Target, the C-terminal domain-containing region of a Streptomyces protein annotated as an alpha-L-rhamnosidase relative: DWMFQNIGGLSAVEPGYKRSRIAPVPGGDLTRGSGSLHTVHGLLSSRWTDRDGVFTLKVTVPVNTVAEVHVPADTRRAVTEGGRPADKAKGVRFLRMEHGAAVFQVGSGTYDFAAGPDSH

Starting design, a 91-residue minibinder: QESELDYAVINLEGATSFSAELYREGSGEKIVIFSVPISELPAEYSFSQERKDGDSFSLRIRYDPKTKRIIVRARAVRPKARPLLEFLLER

Predicted complex (target, then binder):
């Protein structure tokens, strides 16, 4: 099978991006990426970096919408938002671990996720 | 240094979905940059990526629903392998 990626990682879970998915797939030697969409609800965007084992992801979610945010990480405990454990961050709800990522639901706003290096 | 790959005007008449795919010459790597049904196509989409060695690529898509056309503009900076954009339509 050929490698198949959606590097921007922005897709609609519900029509009109009323519910969206933000799932960047950092790979190989990529150090950063970004994507943005002008939806009918406003700007949906992501910007990520992957350097020295530290992954960062900044997202913007339009008013009156929700997003499922996939943060590459080995465990949910490795993820912070706004400098605090993502499990404890306001407006951030952990949903599940999936395919090497911690998945969080967020409402409208901007969020600063980070996942640090696991043990080597 | 900086180079512009090109831009395209793509007619979406009769299409149900649109995809933009990036291929790297020599490696066979295929990357789906953007793939959506026409009903979810935003008025504007921007994308960029950068590799550790400075090879970067960016893409801007603007959709005009009145004419049912997409205008695509792409740029590559110091590409190690020639990038090739392919646009796919499904009816």
């Amino acid at each position: 099978d050929w490698m198949f990626q959606n590097i921007g990682g922005l897709s609609a879970v519900e029509p009109g991006y009323k519910r969206s998915r933000i799932a960047p797939v950092p790979g190989g030697d990529l150090t950063r990426g970004s994507g943005s969409l002008h939806t009918v609800h406003g700007l949906l965007s992501s910007r990520w970096t992957d350097r020295d084992g530290v992954f960062t992801l900044k997202v913007t979610v339009p008013v009156n919408t929700v997003a499922e945010v996939h943060v590459p990480a080995d465990t949910r405990r490795a993820v912070t938002e706004g400098g605090r454990p993502a499990d404890k961050a306001k407006g951030v709800r952990f949903l599940r671990m999936e395919h090497g990522a911690a998945v969080f639901q967020v409402g409208s706003g901007t969020y600063d996720f980070a996942a640090g290096p696991d043990s080597h | 240094q900086e180079s512009e790959l090109d831009y395209a005007v793509i007619n979406l008449e009769g299409a149900t979905s649109f995809s933009a795919e990036l291929y790297r010459e020599g490696s066979g790597e295929k990357i789906v940059i953007f793939s959506v049904p026409i009903s979810e196509l935003p008025a504007e989409y921007s994308f960029s990526q950068e590799r550790k060695d400075g090879d970067s690529f960016s893409l801007r898509i603007r959709y005009d629903p009145k004419t049912k056309r997409i205008i695509v503009r792409a740029r590559a900076v110091r590409p190690k392998a020639r990038p090739l954009l392919e646009f796919l339509l499904e009816r």

The site is an exposed target strand, Thr31 to His38, and its neighboring loops. The binder's fourth strand runs antiparallel to it, with Glu44, Ser46, Ser48 and Glu50 making backbone hydrogen bonds. Binder Tyr45, Phe47 and Gln49 rest against target Leu37, Gly8 and Leu30, respectively, while binder Glu50 and Arg51 form salt bridges with target Arg32 and Asp29. All structures and binding changes here are computed, not measured.

Tyr45Glu/Glu50Trp/Arg51Lys versus the starting design: predicted weaker. The variant has no reliable pose, so its contacts are unknown. It puts a charge where the binder's tyrosine covered target Leu37, removes the acid paired with target Arg32, and alters the partner of target Asp29. Any of these could contribute, and none is kept.

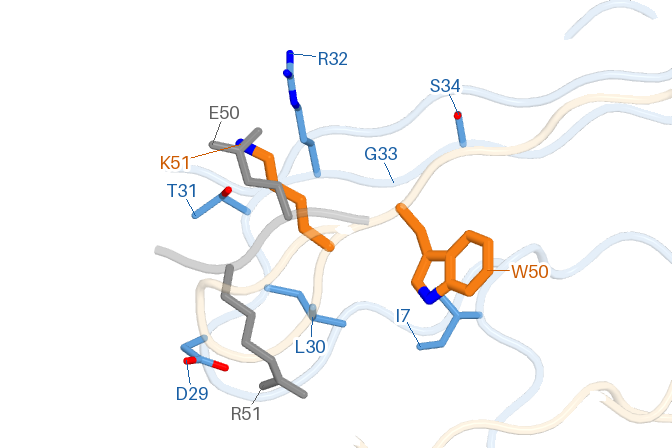
Glu50Trp and Arg51Lys, laid onto the earlier pose near target Asp29 and Arg32, with old side chains gray, new ones orange and target residues blue. Throughout, dashed lines are the polar contacts of just the one model drawn; some don't hold up in repeat predictions, and the text doesn't count them.

If Ser17Arg is engineered into the binder, the target is expected to find it an unchanged partner. Neither side chain at this second-strand position touches the target consistently, which fits the neutral result. Serine stays.

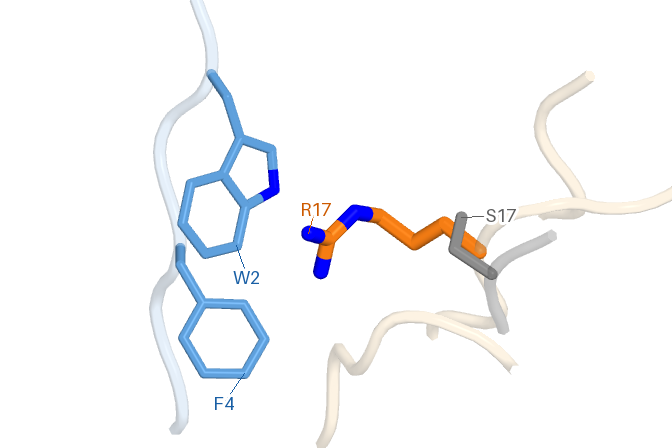
Ser17Arg with target Trp2 and Phe4.

The next step assesses Gln49Val/Arg51Trp; the binder is predicted to outperform the starting design. Binder Val49 keeps the contact with target Leu30 and adds Ile7. Binder Trp51 gives up the salt bridge but lies against both Asp29 and Leu30 of the target. Binder Ile31 also reaches that leucine, and binder Pro37 meets target Phe4. Burying a nonpolar patch plausibly outweighs an exposed ion pair, though the two replacements cannot be credited separately. This becomes the best design so far.

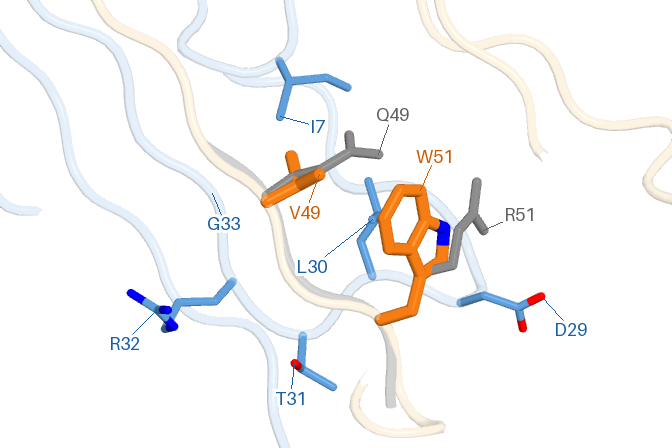
Gln49Val and Arg51Trp with target Ile7, Asp29 and Leu30.

With Glu44Lys in place, the binder appears in the prediction to match the best design so far. Either side chain only grazes target Ser36 to His38, so reversing the charge probably has little to act on. Glutamate stays.

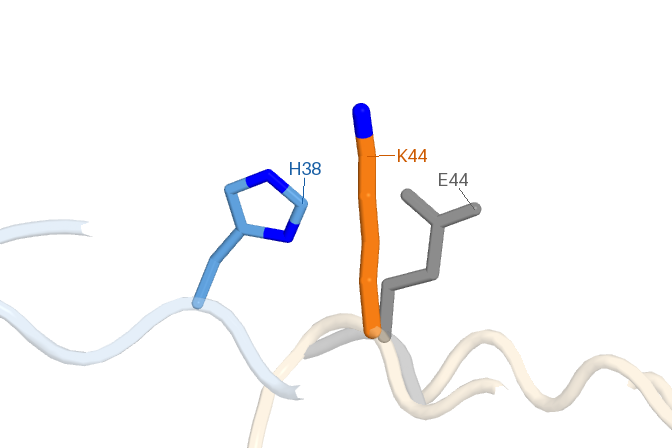
Glu44Lys beside target His38.

If Ile31Phe/Phe34Asn is introduced, binding is predicted to weaken. On the binder's third strand, Phe31 keeps the contacts with target Ile7 and Leu30 and adds Gly27. Binder position 34 skims target Asn6 before and after, and binder Pro37 leaves target Phe4. These contacts do not clearly explain the decline. The pair is dropped.

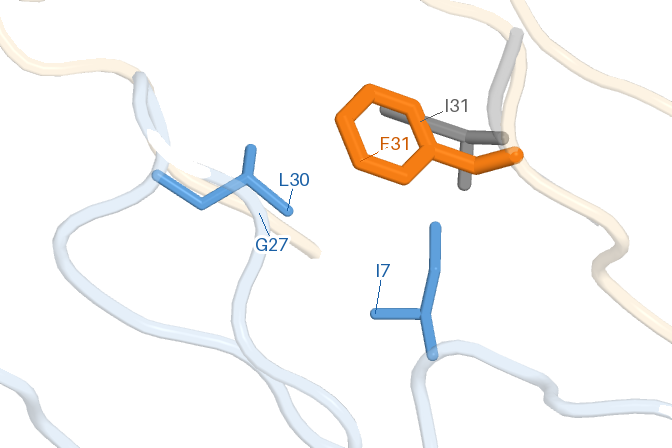
Ile31Phe with target Ile7, Gly27 and Leu30.

Glu29Leu/Glu44Asp versus the best design so far: computed to be equivalent. The leucine removes a binder loop charge close to the like-charged target Asp29 but finds no lasting contact, and binder Asp44 stays as peripheral as the glutamate. Relieving that repulsion brings no evident benefit, and neither replacement is kept.

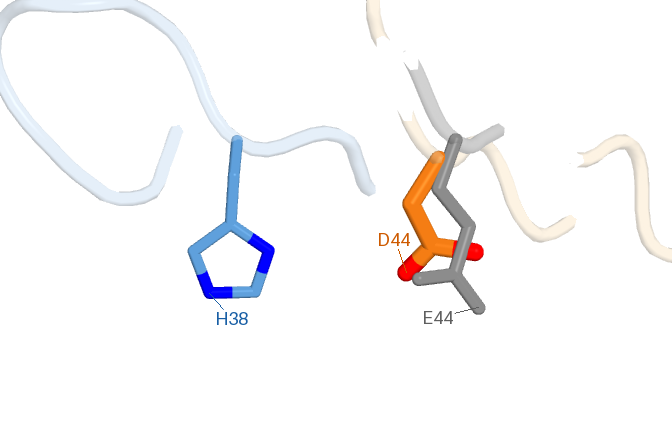
Glu44Asp beside target His38.

With Ile31Val/Val49Leu/Ala81Gly engineered in, the target is expected to find the binder a looser partner. The shorter binder Val31 holds target Ile7 but loses Leu30, while binder Leu49 still touches both. Binder position 81 lies in a loop away from the interface. Poorer coverage of the nonpolar patch is one possible cause, and the set is discarded.

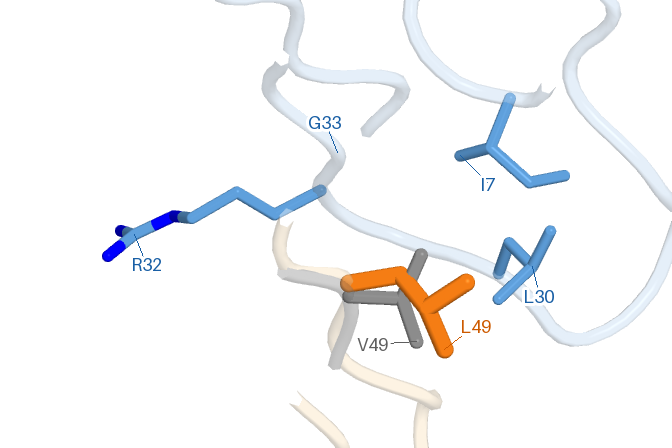
Val49Leu with target Ile7 and Leu30.

Glu44Arg is assessed next; in the prediction it performs like the best design so far. The arginine leans on target His38, which the glutamate only brushed, to no apparent advantage. Binder position 44 seems indifferent to charge and remains glutamate.

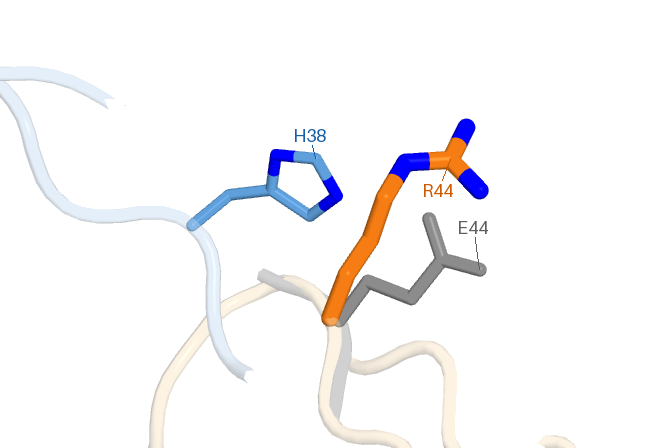
Glu44Arg beside target His38.

With Ile31Leu/Ile33Tyr in place, the modelled binder appears to underperform the best design so far. Binder Leu31 comes away from target Ile7 and Leu30, and the bulky binder Tyr33 makes only glancing contact along target Phe4 to Ile7. New hydrogen bonds to target Ser36 and His38 apparently do not make up for the lost packing. Both isoleucines stay.

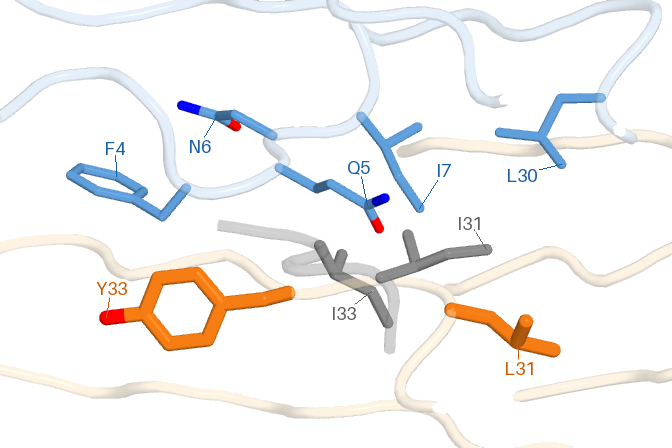
Ile31Leu and Ile33Tyr with target Phe4 to Ile7 and Leu30.

If Ile33His/Val36Trp/Glu40Ser is introduced, binding is expected to weaken. Binder His33 and Trp36 hardly engage the target. Binder Ser40 loses the glutamate's packing on target Ala12 and its hydrogen bonds to Gly16 and Tyr17, and binder Ile31 slips off target Leu30. Either loss could matter, and the variant is set aside.

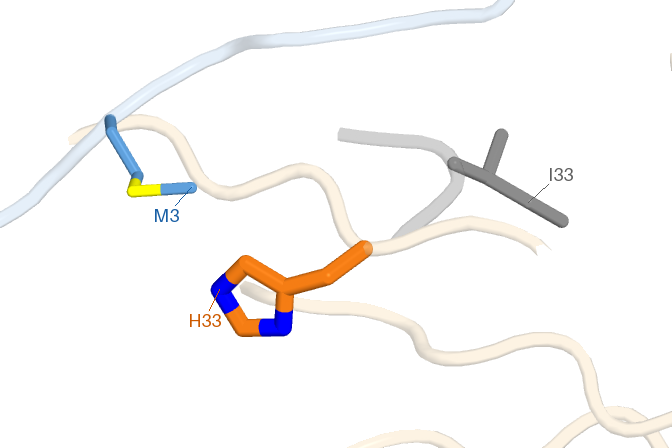
Ile33His near target Met3, with the old binder laid onto the new pose.

Ile31Leu/Ser35Asn versus the best design so far: predicted equivalent. This time binder Leu31 holds both target Ile7 and Leu30, and binder Asn35 settles against target Phe4. Leucine can thus serve at position 31, which casts suspicion on the tyrosine that accompanied it earlier. Binder Pro37 again leaves target Phe4, so that contact looks dispensable. Nothing is carried forward.

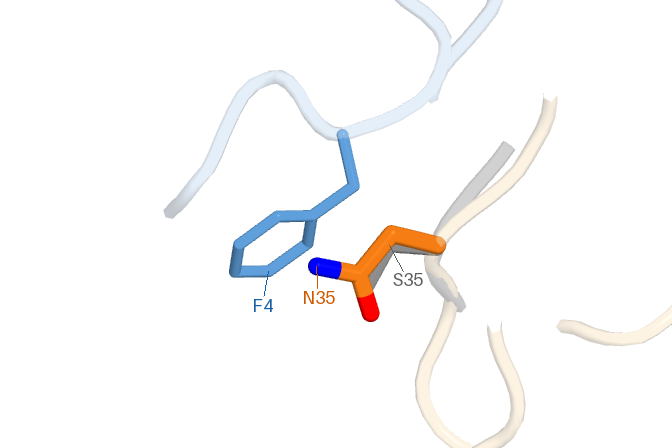
Ser35Asn beside target Phe4.

If Val36Thr/Ser46Asn is engineered in, the target is expected to find the binder a tighter partner. Binder Thr36 only brushes target Tyr17, and binder Asn46 keeps the serine's backbone pairing with target Ser36. The new contacts lie elsewhere: binder Val32 pairs its backbone with target Gln5 and touches Asn6, and binder Phe34 reaches target Leu37. The benefit may come indirectly, from a better seated third strand. Both replacements are kept.

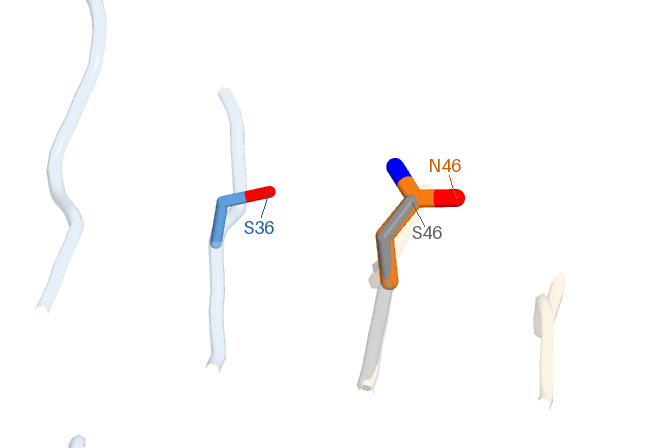
Ser46Asn beside target Ser36.

The next step assesses Val32Thr/Asn46Glu; the binder is predicted to underperform the best design so far. Binder Thr32 loses the valine's packing on target Phe4 and Asn6 and its backbone bond to Gln5, while binder Glu46 still pairs with target Ser36. Other backbone bonds form, but binder Ile31 leaves target Ile7 and binder Phe34 leaves target Leu37. Lost nonpolar contact is a plausible cause. The pair is dropped.

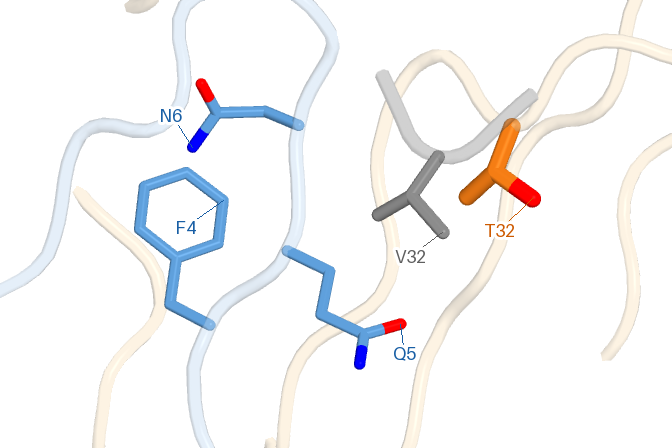
Val32Thr with target Phe4, Gln5 and Asn6.

With Tyr45Met in place, the modelled binder appears to outbind the best design so far. The tyrosine lay along target Gly35 to Leu37; the methionine keeps Leu37 and reaches Phe4. The third strand's pairing also shifts, with binder Ile33 and Ser35 bonding to the backbone of target Ile7 and Gln5 as binder Val32 lets go. A flexible nonpolar chain may fit here more easily than a rigid ring. This single replacement earns the credit and is kept.

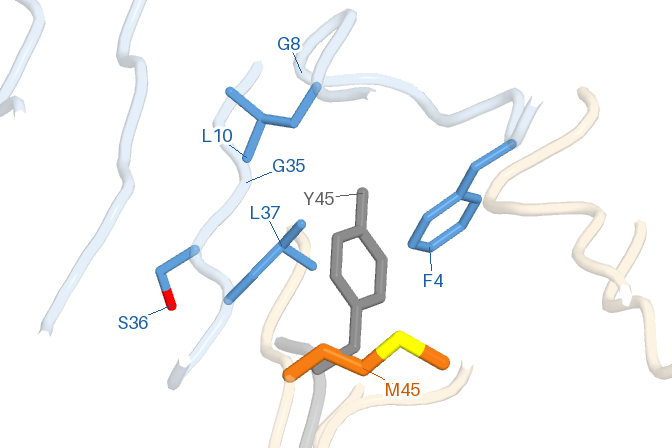
Tyr45Met with target Phe4 and Gly35 to Leu37.

If Ala43Ile/Phe47Met/Glu50Asp is introduced, binding is predicted to weaken. Binder Ile43 remains marginal near target His38, and binder Met47 touches target Asn6, Ile7 and Gly35 as the phenylalanine did. Binder Asp50 keeps its backbone bonds but, being shorter, loses the salt bridge to target Arg32. That is the clearest loss, though the missing aromatic ring may also count. None is kept.

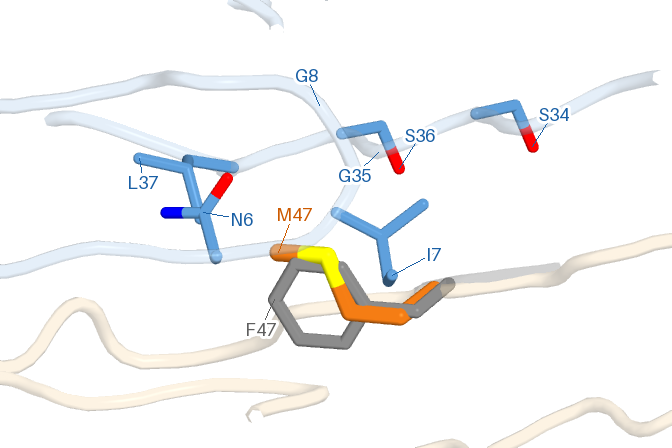
Phe47Met with target Asn6, Ile7 and Gly35.

Ala8Arg/Ser17Arg/Ser35Thr versus the best design so far: predicted stronger. None of the new side chains contacts the target steadily; binder position 17 leaves target Trp2, and position 35 gives up its backbone bond to target Gln5. Instead binder Ile31 regains target Ile7, binder Val32 pairs with that residue's backbone, and binder Phe34 returns to target Leu37. Binder Met45 loses target Phe4, so that contact seems inessential. The effect looks indirect and cannot be assigned to one replacement. All three are carried forward.

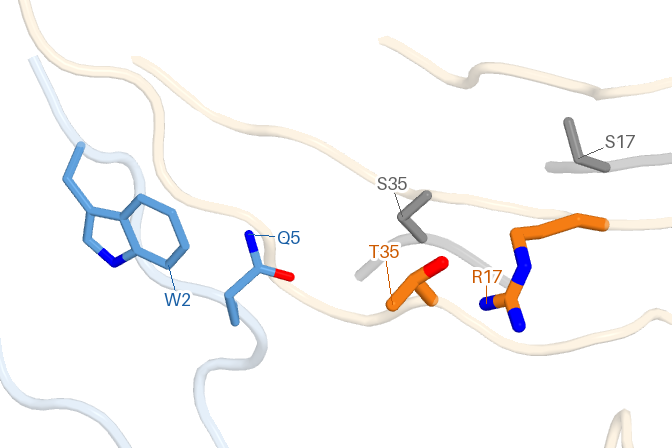
Ser17Arg and Ser35Thr with target Trp2 and Gln5.

If Leu84Thr is engineered in, the target is expected to find the binder an unchanged partner. This position on the binder's seventh strand is off the interface with either side chain. Leucine stays.

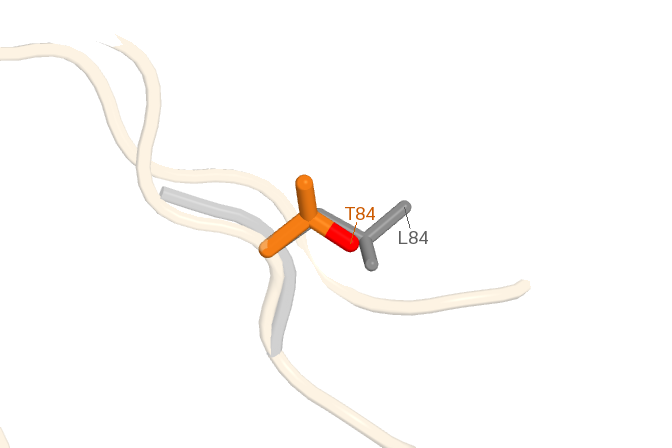
Leu84Thr, with no target residue close enough to draw.

Phe47Gln/Val49Ala is assessed next; the binder is predicted to fall far below the best design so far. Binder Gln47 hydrogen-bonds to the backbone of target Ile7 and Gly8 but abandons Gly35 and Leu37. Binder Ala49 keeps target Ile7 but no longer reaches Leu30. The pose shifts, and binder Val32, Phe34 and Glu40 lose contacts too. The two nonpolar residues probably anchor the strand, and the pair is rejected.

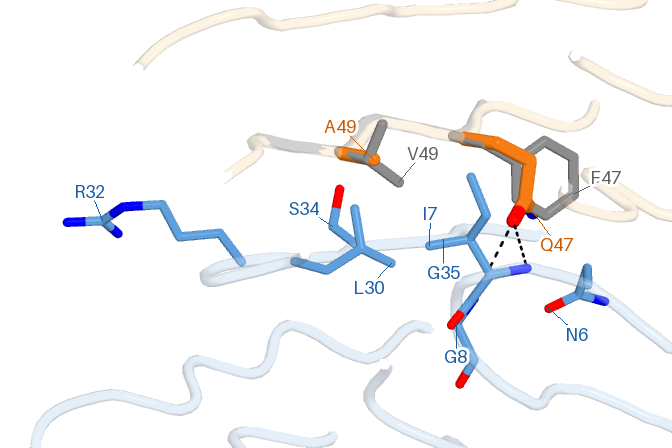
Phe47Gln and Val49Ala with target Ile7, Gly8, Leu30 and Gly35.

The best design overall carries Ala8Arg/Ser17Arg/Ser35Thr/Val36Thr/Tyr45Met/Ser46Asn/Gln49Val/Arg51Trp. It has a confidently modelled interface and is predicted to bind far better than the starting design.

Final design: QESELDYRVINLEGATRFSAELYREGSGEKIVIFTTPISELPAEMNFSVEWKDGDSFSLRIRYDPKTKRIIVRARAVRPKARPLLEFLLER

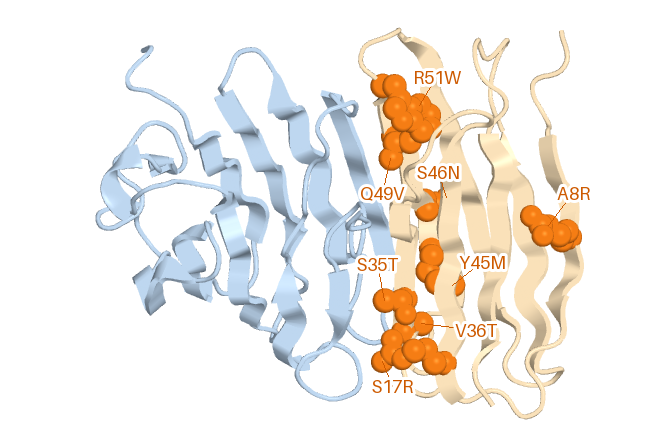
The final complex, target pale blue and binder pale orange, with side chains that differ from the start as orange spheres.

The predictions favor a binder that pairs one strand with target Asp29 to His38, sets a second against target Asn6 and Ile7, and covers the nonpolar surface between them. Over target Ile7 and Leu30, they favor binder Ile31 (or leucine), Val49 and Trp51. Around target Gly35 and Leu37, they favor binder Phe47, Phe34 and Met45, the last preferred to tyrosine. Binder Val32 rests on target Phe4. The best design also retains a long acid at binder position 50 for target Arg32, and binder Glu40 against the target's Ala12 to Gly16 stretch. Binder position 44 accepts either charge.

The predictions disfavor variants that shrink the nonpolar anchors or make them polar, remove or shorten those two glutamates, or put a ring at binder position 33, though each of these was tried only alongside other replacements. Extra hydrogen bonds do not appear to compensate for lost nonpolar packing.